# Designing a Minibinder for Protein C10

A glutamate sits among the hydrophobic side chains of the binding site on Protein C10 from Neoptera, placing a negative charge beside methionine, phenylalanine and valine. We approach this mostly helical surface with a 91-residue minibinder.

Target sequence: MTGLPIFTPEIAKAVLTDILTALNTPENTQKLTEAKENSGNEMLKMMQFVFPIVVQIEMDVIKNYGFSESREGTVQFVKLLRTLEREDPEVAQLHSQVRSYFLPPVLNSHINCSTEASL

Starting binder: SRKERILEEGLSRFIEAAEKYKDKRRLFRFAERLFKEMLREGATLRDLREAILDKFETYRLYFEVYGFPTSDPDYAIRIVRAVLEKLRREQ

This is the structural model for those sequences.
């Protein structure tokens, strides 16, 4: 694989918006709801049921921006995105919205995590 | 296909065991029996690496990049890697 396209904050925001749009279609919303129900609060089940859906959606979008449609391309995308979010609050905000699609219910509930930790 | 079902069912069974058994010795013995069963049914060690170990390693990276705790995937990876290495030596 030869070089990546220039990846500016403006391009990153466009990519993240496209990813969020795809995640929010009725078809993908239904798939993700079912996957999260199958996973419950278990991180390894999230890896089995939820992550493949989200990663495939990401690959489908980023291929249109010059990334290879592969594991390597998605890893490069996420690493570049991590660098840009340090510099641009809007990129960070959009990335945080994407991240919430990976989170299991337990990680979204600080009260439950605190109660379990105190035991 | 039949092989795909063997691998998917094996992954699911390993994940349930990893969440149930917090003792590494019990999980290791379970995984060794499970992977041997999968080998007898037609899977190869390469199939097991790709369907189980590589999958966990990939998603462990996503956990790290997205800022999630990596302890659960780290534990699973450590056990799977050790079992696959033992089985490779026994070939």
């Amino acid at each position: 694989m030869t070089g990546l396209p220039i990846f500016t904050p403006e391009i990153a925001k466009a990519v993240l918006t496209d990813i969020l749009t795809a995640l929010n279609t009725p078809e993908n919303t239904q798939k993700l709801t079912e996957a999260k129900e199958n996973s419950g609060n278990e991180m390894l089940k999230m890896m089995q049921f939820v992550f493949p859906i989200v990663v495939q959606i990401e690959m489908d979008v980023i291929k249109n921006y010059g990334f290879s449609e592969s594991r390597e391309g998605t890893v490069q995308f996420v690493k570049l995105l991590r660098t840009l979010e340090r510099e641009d609050p809007e990129v960070a905000q959009l990335h945080s919205q994407v991240r919430s699609y990976f989170l299991p219910p337990v990680l979204n509930s600080h009260i439950n995590c605190s109660t379990e930790a105190s035991l | 296909s039949r092989k795909e079902r063997i691998l998917e069912e094996g992954l699911s069974r390993f994940i349930e065991a990893a969440e149930k058994y917090k003792d590494k010795r019990r999980l290791f013995r379970f995984a060794e029996r499970l992977f041997k069963e999968m080998l007898r049914e037609g899977a190869t060690l390469r199939d097991l690496r790709e369907a189980i170990l590589d999958k966990f390693e990939t998603y462990r990276l996503y956990f790290e990049v997205y800022g999630f705790p990596t302890s659960d995937p780290d534990y699973a990876i450590r056990i799977v890697r050790a079992v696959l290495e033992k089985l490779r030596r026994e070939q």

All structures and effects described here come from a prediction model and may not reflect real binding.

The glutamate is target Glu58, which initially accepts a hydrogen bond from binder Tyr66. Binder helix 3 covers target Met47, Phe51 and Val78, and the following loop reaches target Phe102 and Leu103. Helices 1 and 4 meet the target around Leu44. Each candidate carries substitutions in the binder and is compared with the baseline, the best design so far.

## The hydrophobic center and adjoining loop

Ala18Val/Phe56Asn likely disfavors complex formation strongly. In the baseline, Ala18 on helix 1 grazes target Leu44, while Phe56 on helix 3 rests against target Leu44 and Met47. The candidate has no reliable pose. Replacing a ring with a small polar amide may leave this greasy patch uncovered, although the valine could also contribute.

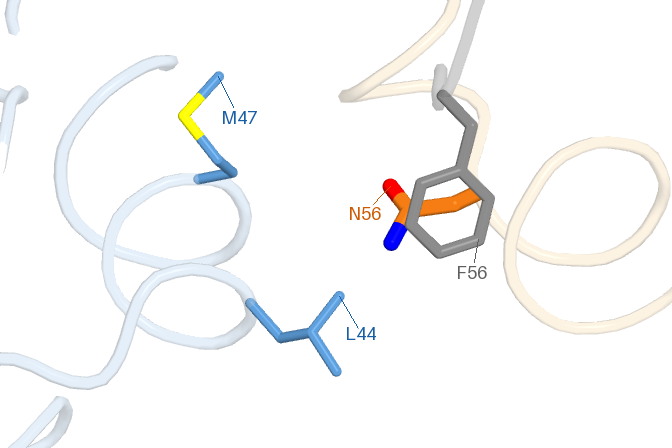
Phe56Asn beside target Leu44 and Met47, with the old side chain in gray, the new one in orange and target residues in blue. In every panel, a dashed line is a polar contact in that particular model; the discussion ignores those that don't recur across predictions.

With Phe68Tyr/Pro69Gln/Asp72Gly, predicted target engagement is greatly reduced. Loop residue Phe68 lies against target Arg99, Phe102 and Leu103. In the candidate the pose shifts, and the tyrosine meets target Met43 and hydrogen-bonds to the Phe102 backbone. Gly72 only brushes target Leu44, and neither residue at 69 makes steady contact. New hydrogen bonds evidently need not compensate for disturbed packing.

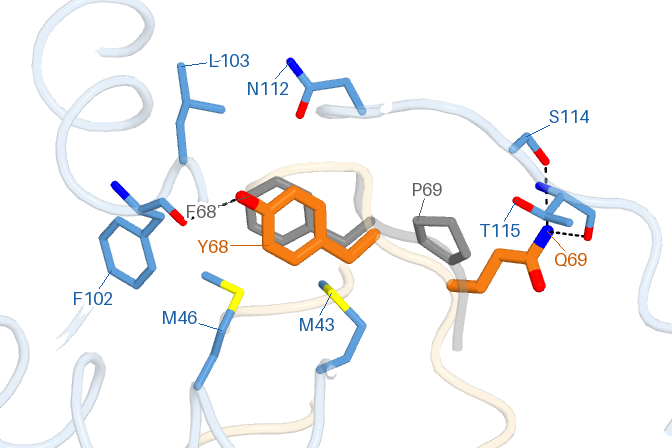
Phe68Tyr and Pro69Gln near target Met43, Phe102 and Leu103.

The Tyr59His/Phe63Asn candidate is expected to bind far more weakly than the baseline. Both original helix 3 rings cover target Met47 and Phe51, with Tyr59 also reaching target Pro52 and Phe63 reaching Met43. No dependable pose remains. Making both positions smaller and more polar at once plausibly removes too much hydrophobic surface.

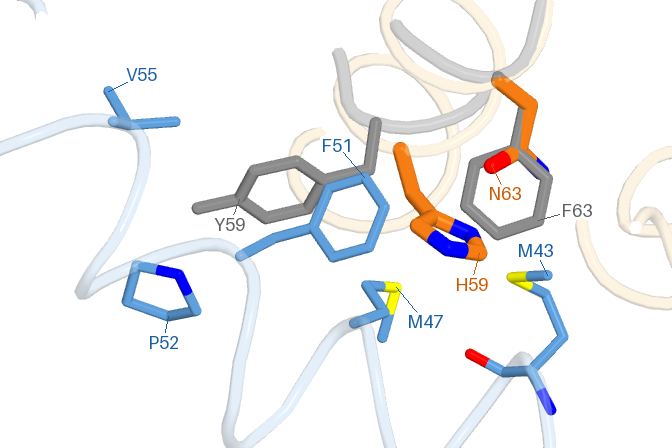
Tyr59His and Phe63Asn facing target Met43, Met47, Phe51 and Pro52.

Ala18Thr/Arg60Phe probably impairs complex formation severely. Ala18 has only a marginal contact with target Leu44, and Arg60 has no steady partner, yet the candidate cannot be placed with confidence. The contacts do not explain this. Threonine shares valine's branched shape, which may suit position 18 poorly in a helix.

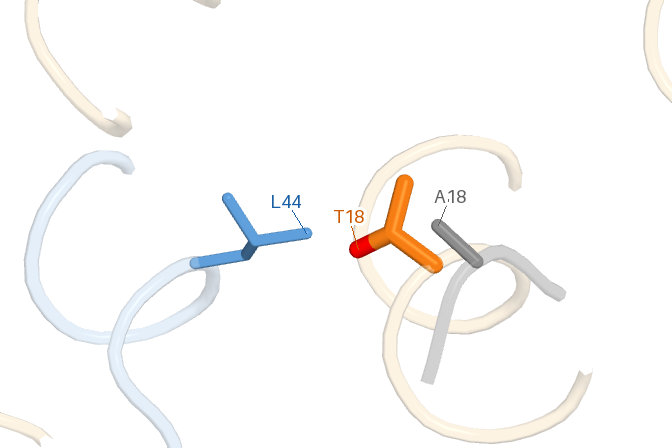
Ala18Thr near target Leu44, with the variant overlaid on the baseline pose.

For Tyr59Leu/Arg60Phe/Asp72Met, the predicted effect on engagement is a reduction. Leu59 keeps target Met47 and Phe51 but loses Pro52. Met72 keeps target Leu44 but loses Met43, and Phe60 finds no steady partner. The added hydrophobic side chains therefore cover no new ground, though we cannot assign the loss to any one of them.

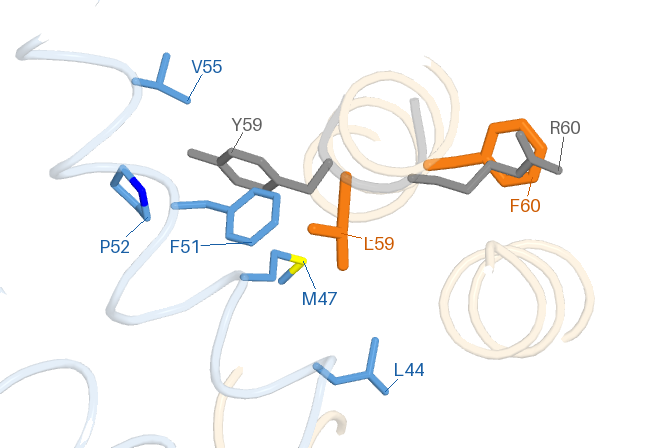
Tyr59Leu and Arg60Phe near target Met47, Phe51 and Pro52.

Binding of Glu8Tyr/Tyr59Val/Val65Glu is modelled as much weaker than that of the baseline, with no trustworthy pose. Glu8 has no steady contact to lose, but Tyr59 covers the hydrophobic center and Val65 sits against target Val78. A carboxylate beside that valine could be costly to strip of water, and the other substitutions may add to the penalty.

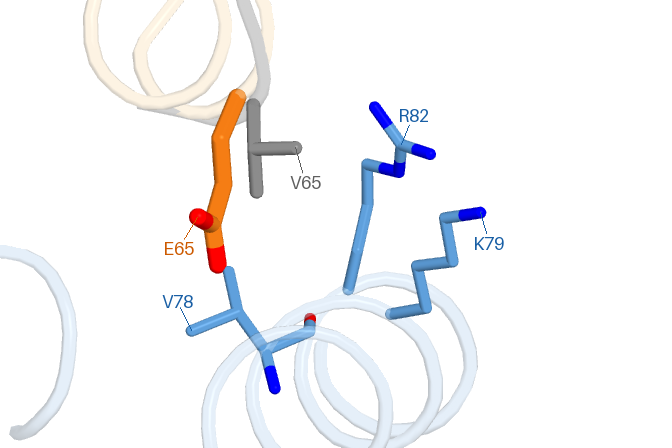
Val65Glu near target Val78, Lys79 and Arg82, with the variant overlaid on the baseline pose.

## The rims around target Leu44 and Glu58

Ala18Glu/Lys55Gln likely disfavors complex formation. Glu18 makes fuller contact with target Leu44 than alanine does, while Gln55, like the lysine, stays at the fringe of target Met47. Binder Glu64 gains a salt bridge to target Arg82, but Phe56 loses target Leu44 and Tyr66 loses target Val78. Placing a charge against leucine may be part of the cost.

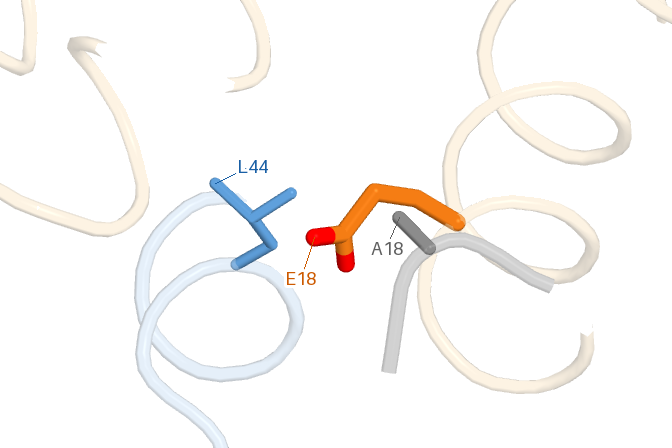
Ala18Glu beside target Leu44.

Tyr66His/Pro73Ile leaves predicted engagement comparable to the baseline. His66 gives up the hydrogen bond to target Glu58, keeps Val78 and Phe102, and adds His95 and Arg99. On helix 4, Ile73 only skims target Leu44 and Met47, where proline rests on Met47. Gains and losses may cancel, and the starting design remains the baseline.

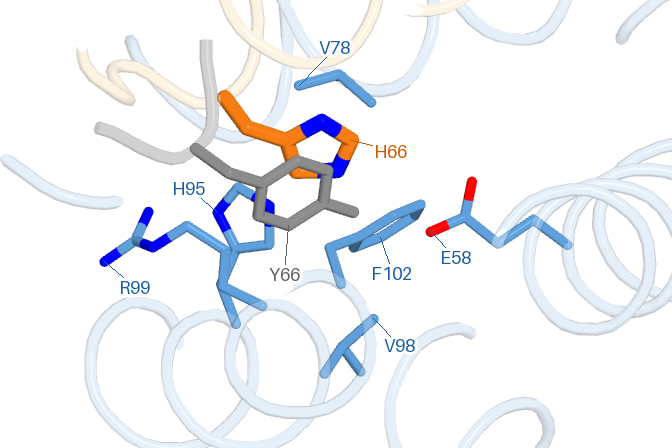
Tyr66His among target Glu58, Val78, His95, Arg99 and Phe102.

The Lys55His/Phe56Ile candidate is predicted to bind far more weakly. Lys55 scarcely reaches target Met47, so the more substantial contacts at stake are those of Phe56 with target Leu44 and Met47. No reliable pose emerges. Isoleucine is hydrophobic, which suggests that shape also matters at 56, unless the histidine is responsible.

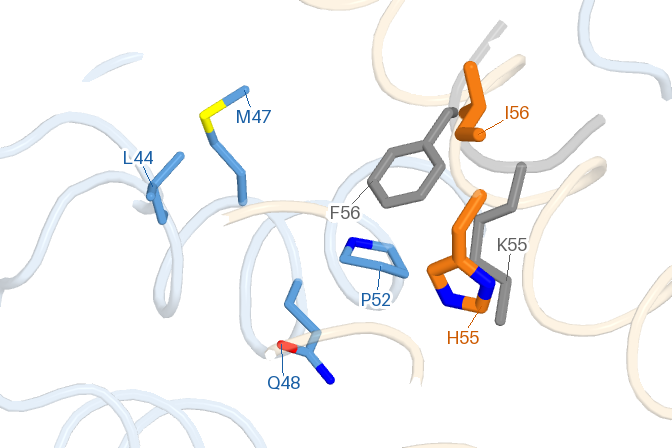
Lys55His and Phe56Ile near target Leu44, Met47 and Gln48.

Tyr66Arg/Ser71Arg likely favors complex formation. Arg66 replaces the hydrogen bond to target Glu58 with a salt bridge, preserves contact with target Val78 and Phe102, and hydrogen-bonds through its backbone to target Arg99. Arginine suits such a mixed surface because a nonpolar stem carries its charged tip. Binder position 71 makes no steady contact before or after, so Arg66 is the likelier contributor. Both substitutions enter the baseline.

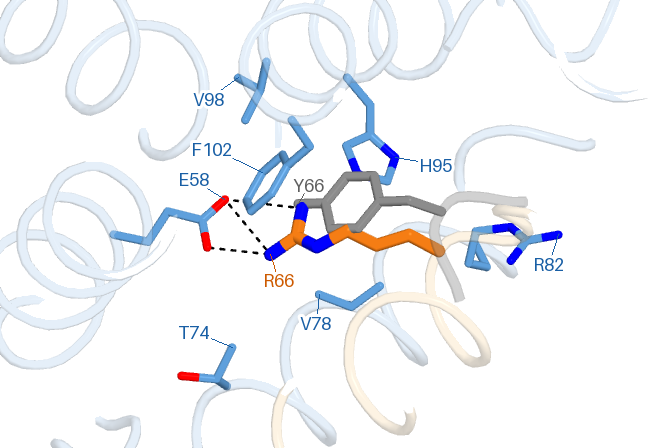
Tyr66Arg among target Glu58, Val78 and Phe102.

With Glu19Asn/Phe68Tyr, modelled engagement falls sharply. Glu19 on helix 1 lies close to the like-charged target Glu42, but in this baseline it also forms a salt bridge with target Lys45. Asn19 gives up both and touches target Leu44. Tyr68 keeps target Leu103 while losing Arg99 and Phe102. Both candidates with this tyrosine fare badly, hinting that the hydroxyl disturbs the ring's fit.

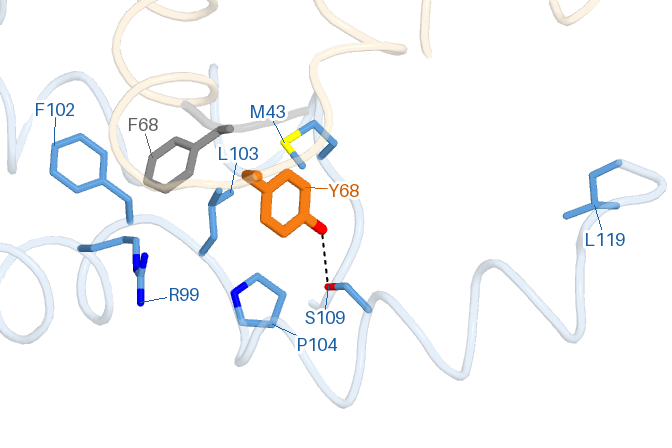
Phe68Tyr near target Arg99, Phe102 and Leu103.

Binding of Asp72Lys/Pro73Ile is expected to be stronger than that of the baseline. The original helix 4 residues touch target Met43 and Met47, whereas their replacements only graze target Leu44. Meanwhile, binder Glu19 trades its salt bridge for hydrogen bonds to the backbone of target Met43 and Leu44. The benefit may come from this rearrangement, or from a charge better suited to the region around target Glu42. Both substitutions are carried forward.

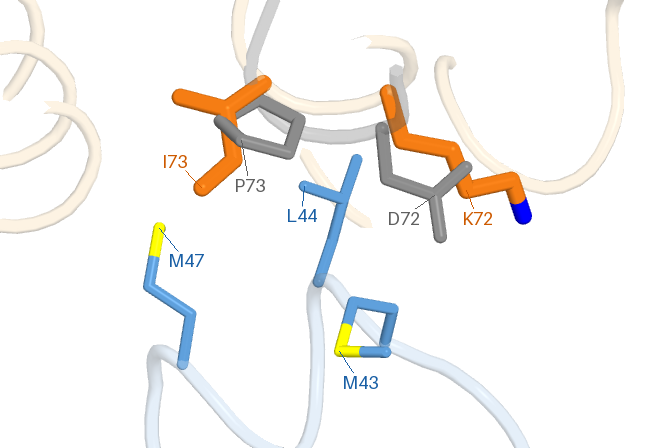
Asp72Lys and Pro73Ile near target Met43, Leu44 and Met47.

## Helix 1 and the flank of helix 3

Glu19Asp/Pro69Ile likely hinders complex formation. Aspartate keeps the charge near target Glu42 but loses the hydrogen bonds to the backbone of target Met43 and Leu44, presumably because it is one carbon shorter. Ile69 also loses the contact that proline makes with target Leu119 in this baseline. A chemically conservative substitution can still cost reach.

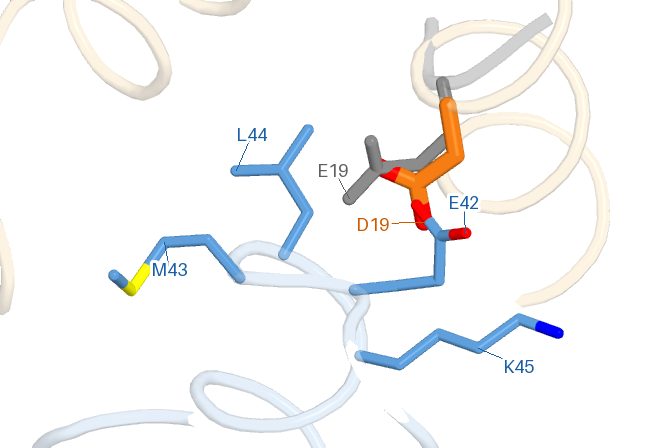
Glu19Asp near target Glu42, Met43, Leu44 and Lys45.

The predicted effect of Ile15Arg/Phe56Tyr on engagement is a large reduction. Arg15 retains isoleucine's contacts with target Leu44, Lys45 and Gln48 and adds a hydrogen bond to Gln48, but brings positive charge close to Lys45. Tyr56 still touches target Met47, while binder Glu19 loses its bond to the target Met43 backbone. Charge repulsion is a plausible cause, though the added hydroxyl may also matter.

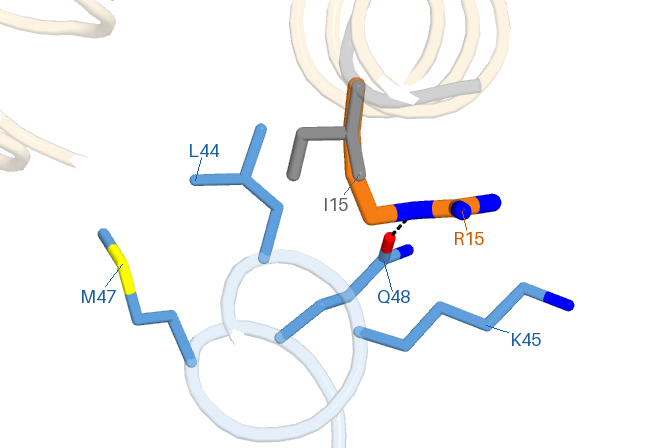
Ile15Arg beside target Leu44, Lys45 and Gln48.

The Val65Ala/Ala82Glu candidate is computed to bind more weakly than the baseline. Ala65 keeps both the contact with target Val78 and a backbone hydrogen bond to target Arg82. Binder position 82, on helix 4, has no steady partner in either form. The contacts offer no clear explanation, although alanine presumably buries less surface than valine.

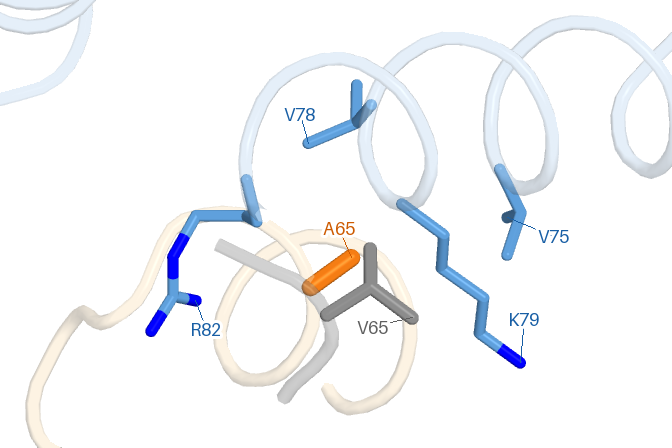
Val65Ala near target Val75, Val78, Lys79 and Arg82.

## Helix 3 across target Met47, Phe51 and Glu58

Leu11Tyr/Tyr59Asn/Tyr62Met likely promotes complex formation. Tyr11 lightly touches target Met47 and Gln48, where leucine has no steady contact. Asn59 keeps only target Met47, and Met62 keeps target Thr74 while giving up Val55, Arg71 and Val75. Elsewhere, binder Phe63 gains target Met47, Phe68 gains Met43 and Ile73 settles against Leu44.

Removing two bulky rings may let their neighbors seat better. Earlier candidates with smaller residues at 59 fared poorly, however, so any benefit there probably depends on the accompanying substitutions. All three join the baseline.

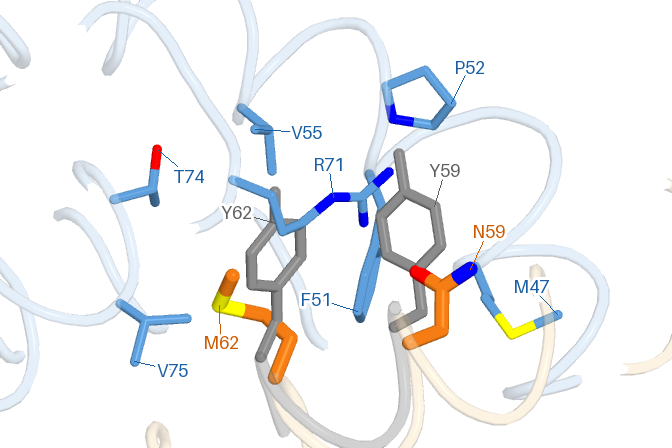
Tyr62Met and Tyr59Asn facing target Met47, Phe51, Val55 and Thr74.

With Arg66Tyr/Lys72Glu, predicted engagement is reduced. Tyr66 adds contact with target Phe51 but turns the salt bridge to target Glu58 back into a hydrogen bond. Glu72 keeps target Leu44 and adds Met43, while binder Phe68 loses Met43. Two positive charges disappear together, and the extra packing apparently does not make up for them.

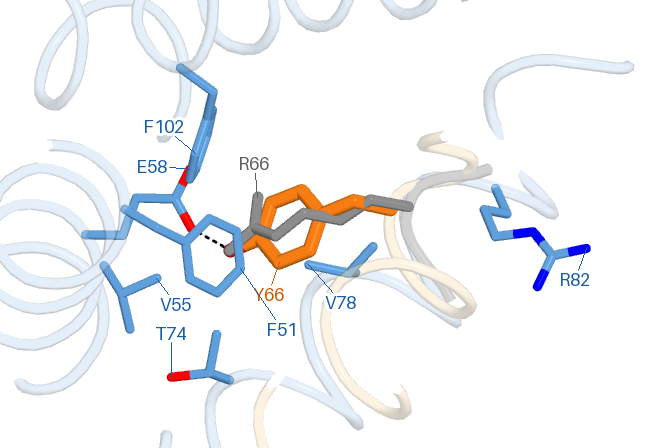
Arg66Tyr among target Phe51, Glu58, Val78 and Phe102.

Binding of Asn59Tyr/Arg66Tyr is expected to be far weaker than that of the baseline. Tyr59 regains target Phe51, and Tyr66 reaches target His95 but again offers Glu58 only a hydrogen bond. The repeated loss with tyrosine at 66 supports a role for the salt bridge. The larger drop here suggests that a ring at 59 may not suit the remodelled interface.

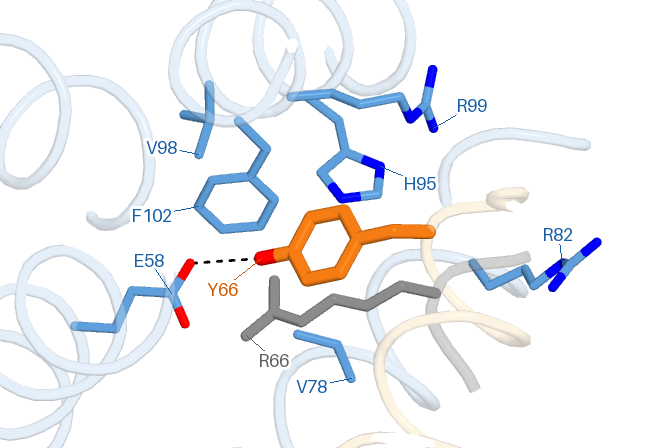
Arg66Tyr among target Glu58, Val78, His95, Arg99 and Phe102.

## The assembled interface

The best design carries Leu11Tyr/Tyr59Asn/Tyr62Met/Tyr66Arg/Ser71Arg/Asp72Lys/Pro73Ile. It is predicted to bind far better than the starting design, and its interface is modelled with confidence.

Final binder: SRKERILEEGYSRFIEAAEKYKDKRRLFRFAERLFKEMLREGATLRDLREAILDKFETNRLMFEVRGFPTRKIDYAIRIVRAVLEKLRREQ

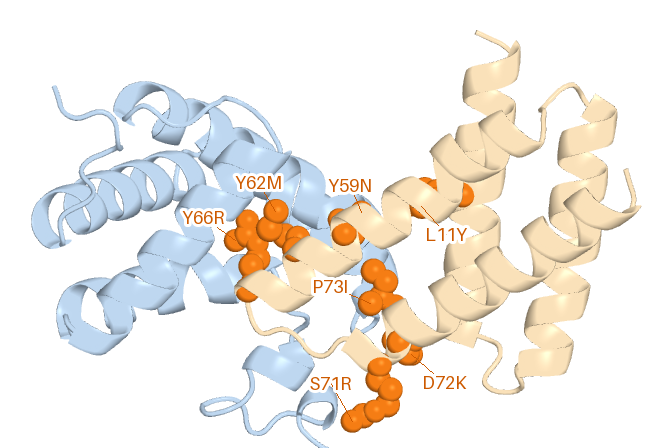
The final complex, with the target in pale blue, the binder in pale orange and side chains that differ from the start as orange spheres.

Because substitutions come in groups, preferences at single positions remain inferences. The predictions favor a hydrophobic core on the binder: Phe56 against target Met47, Phe63 across target Met43, Met47 and Phe51, and Phe68 reaching target Arg99, Phe102 and Leu103. Ile15 supplies nonpolar contact with target Leu44, and Val65 with target Val78.

Around this core, they favor long charged side chains, with Arg66 pairing with target Glu58 and Glu19 reaching the backbone of target Met43 and Leu44. Lys72 with Ile73 suits the edge by target Leu44, while the smaller Asn59 and Met62 are favored in combination with Tyr11.

The predictions argue against replacing the core phenylalanines, even with tyrosine at 56 or 68, and against enlarging Ala18 or shortening Glu19. They also disfavor a positive charge at binder position 15, beside target Lys45, and a carboxylate or a smaller side chain at 65. Overall, they favor well-fitted hydrophobic groups with selected polar partners over simply adding bulk or contacts.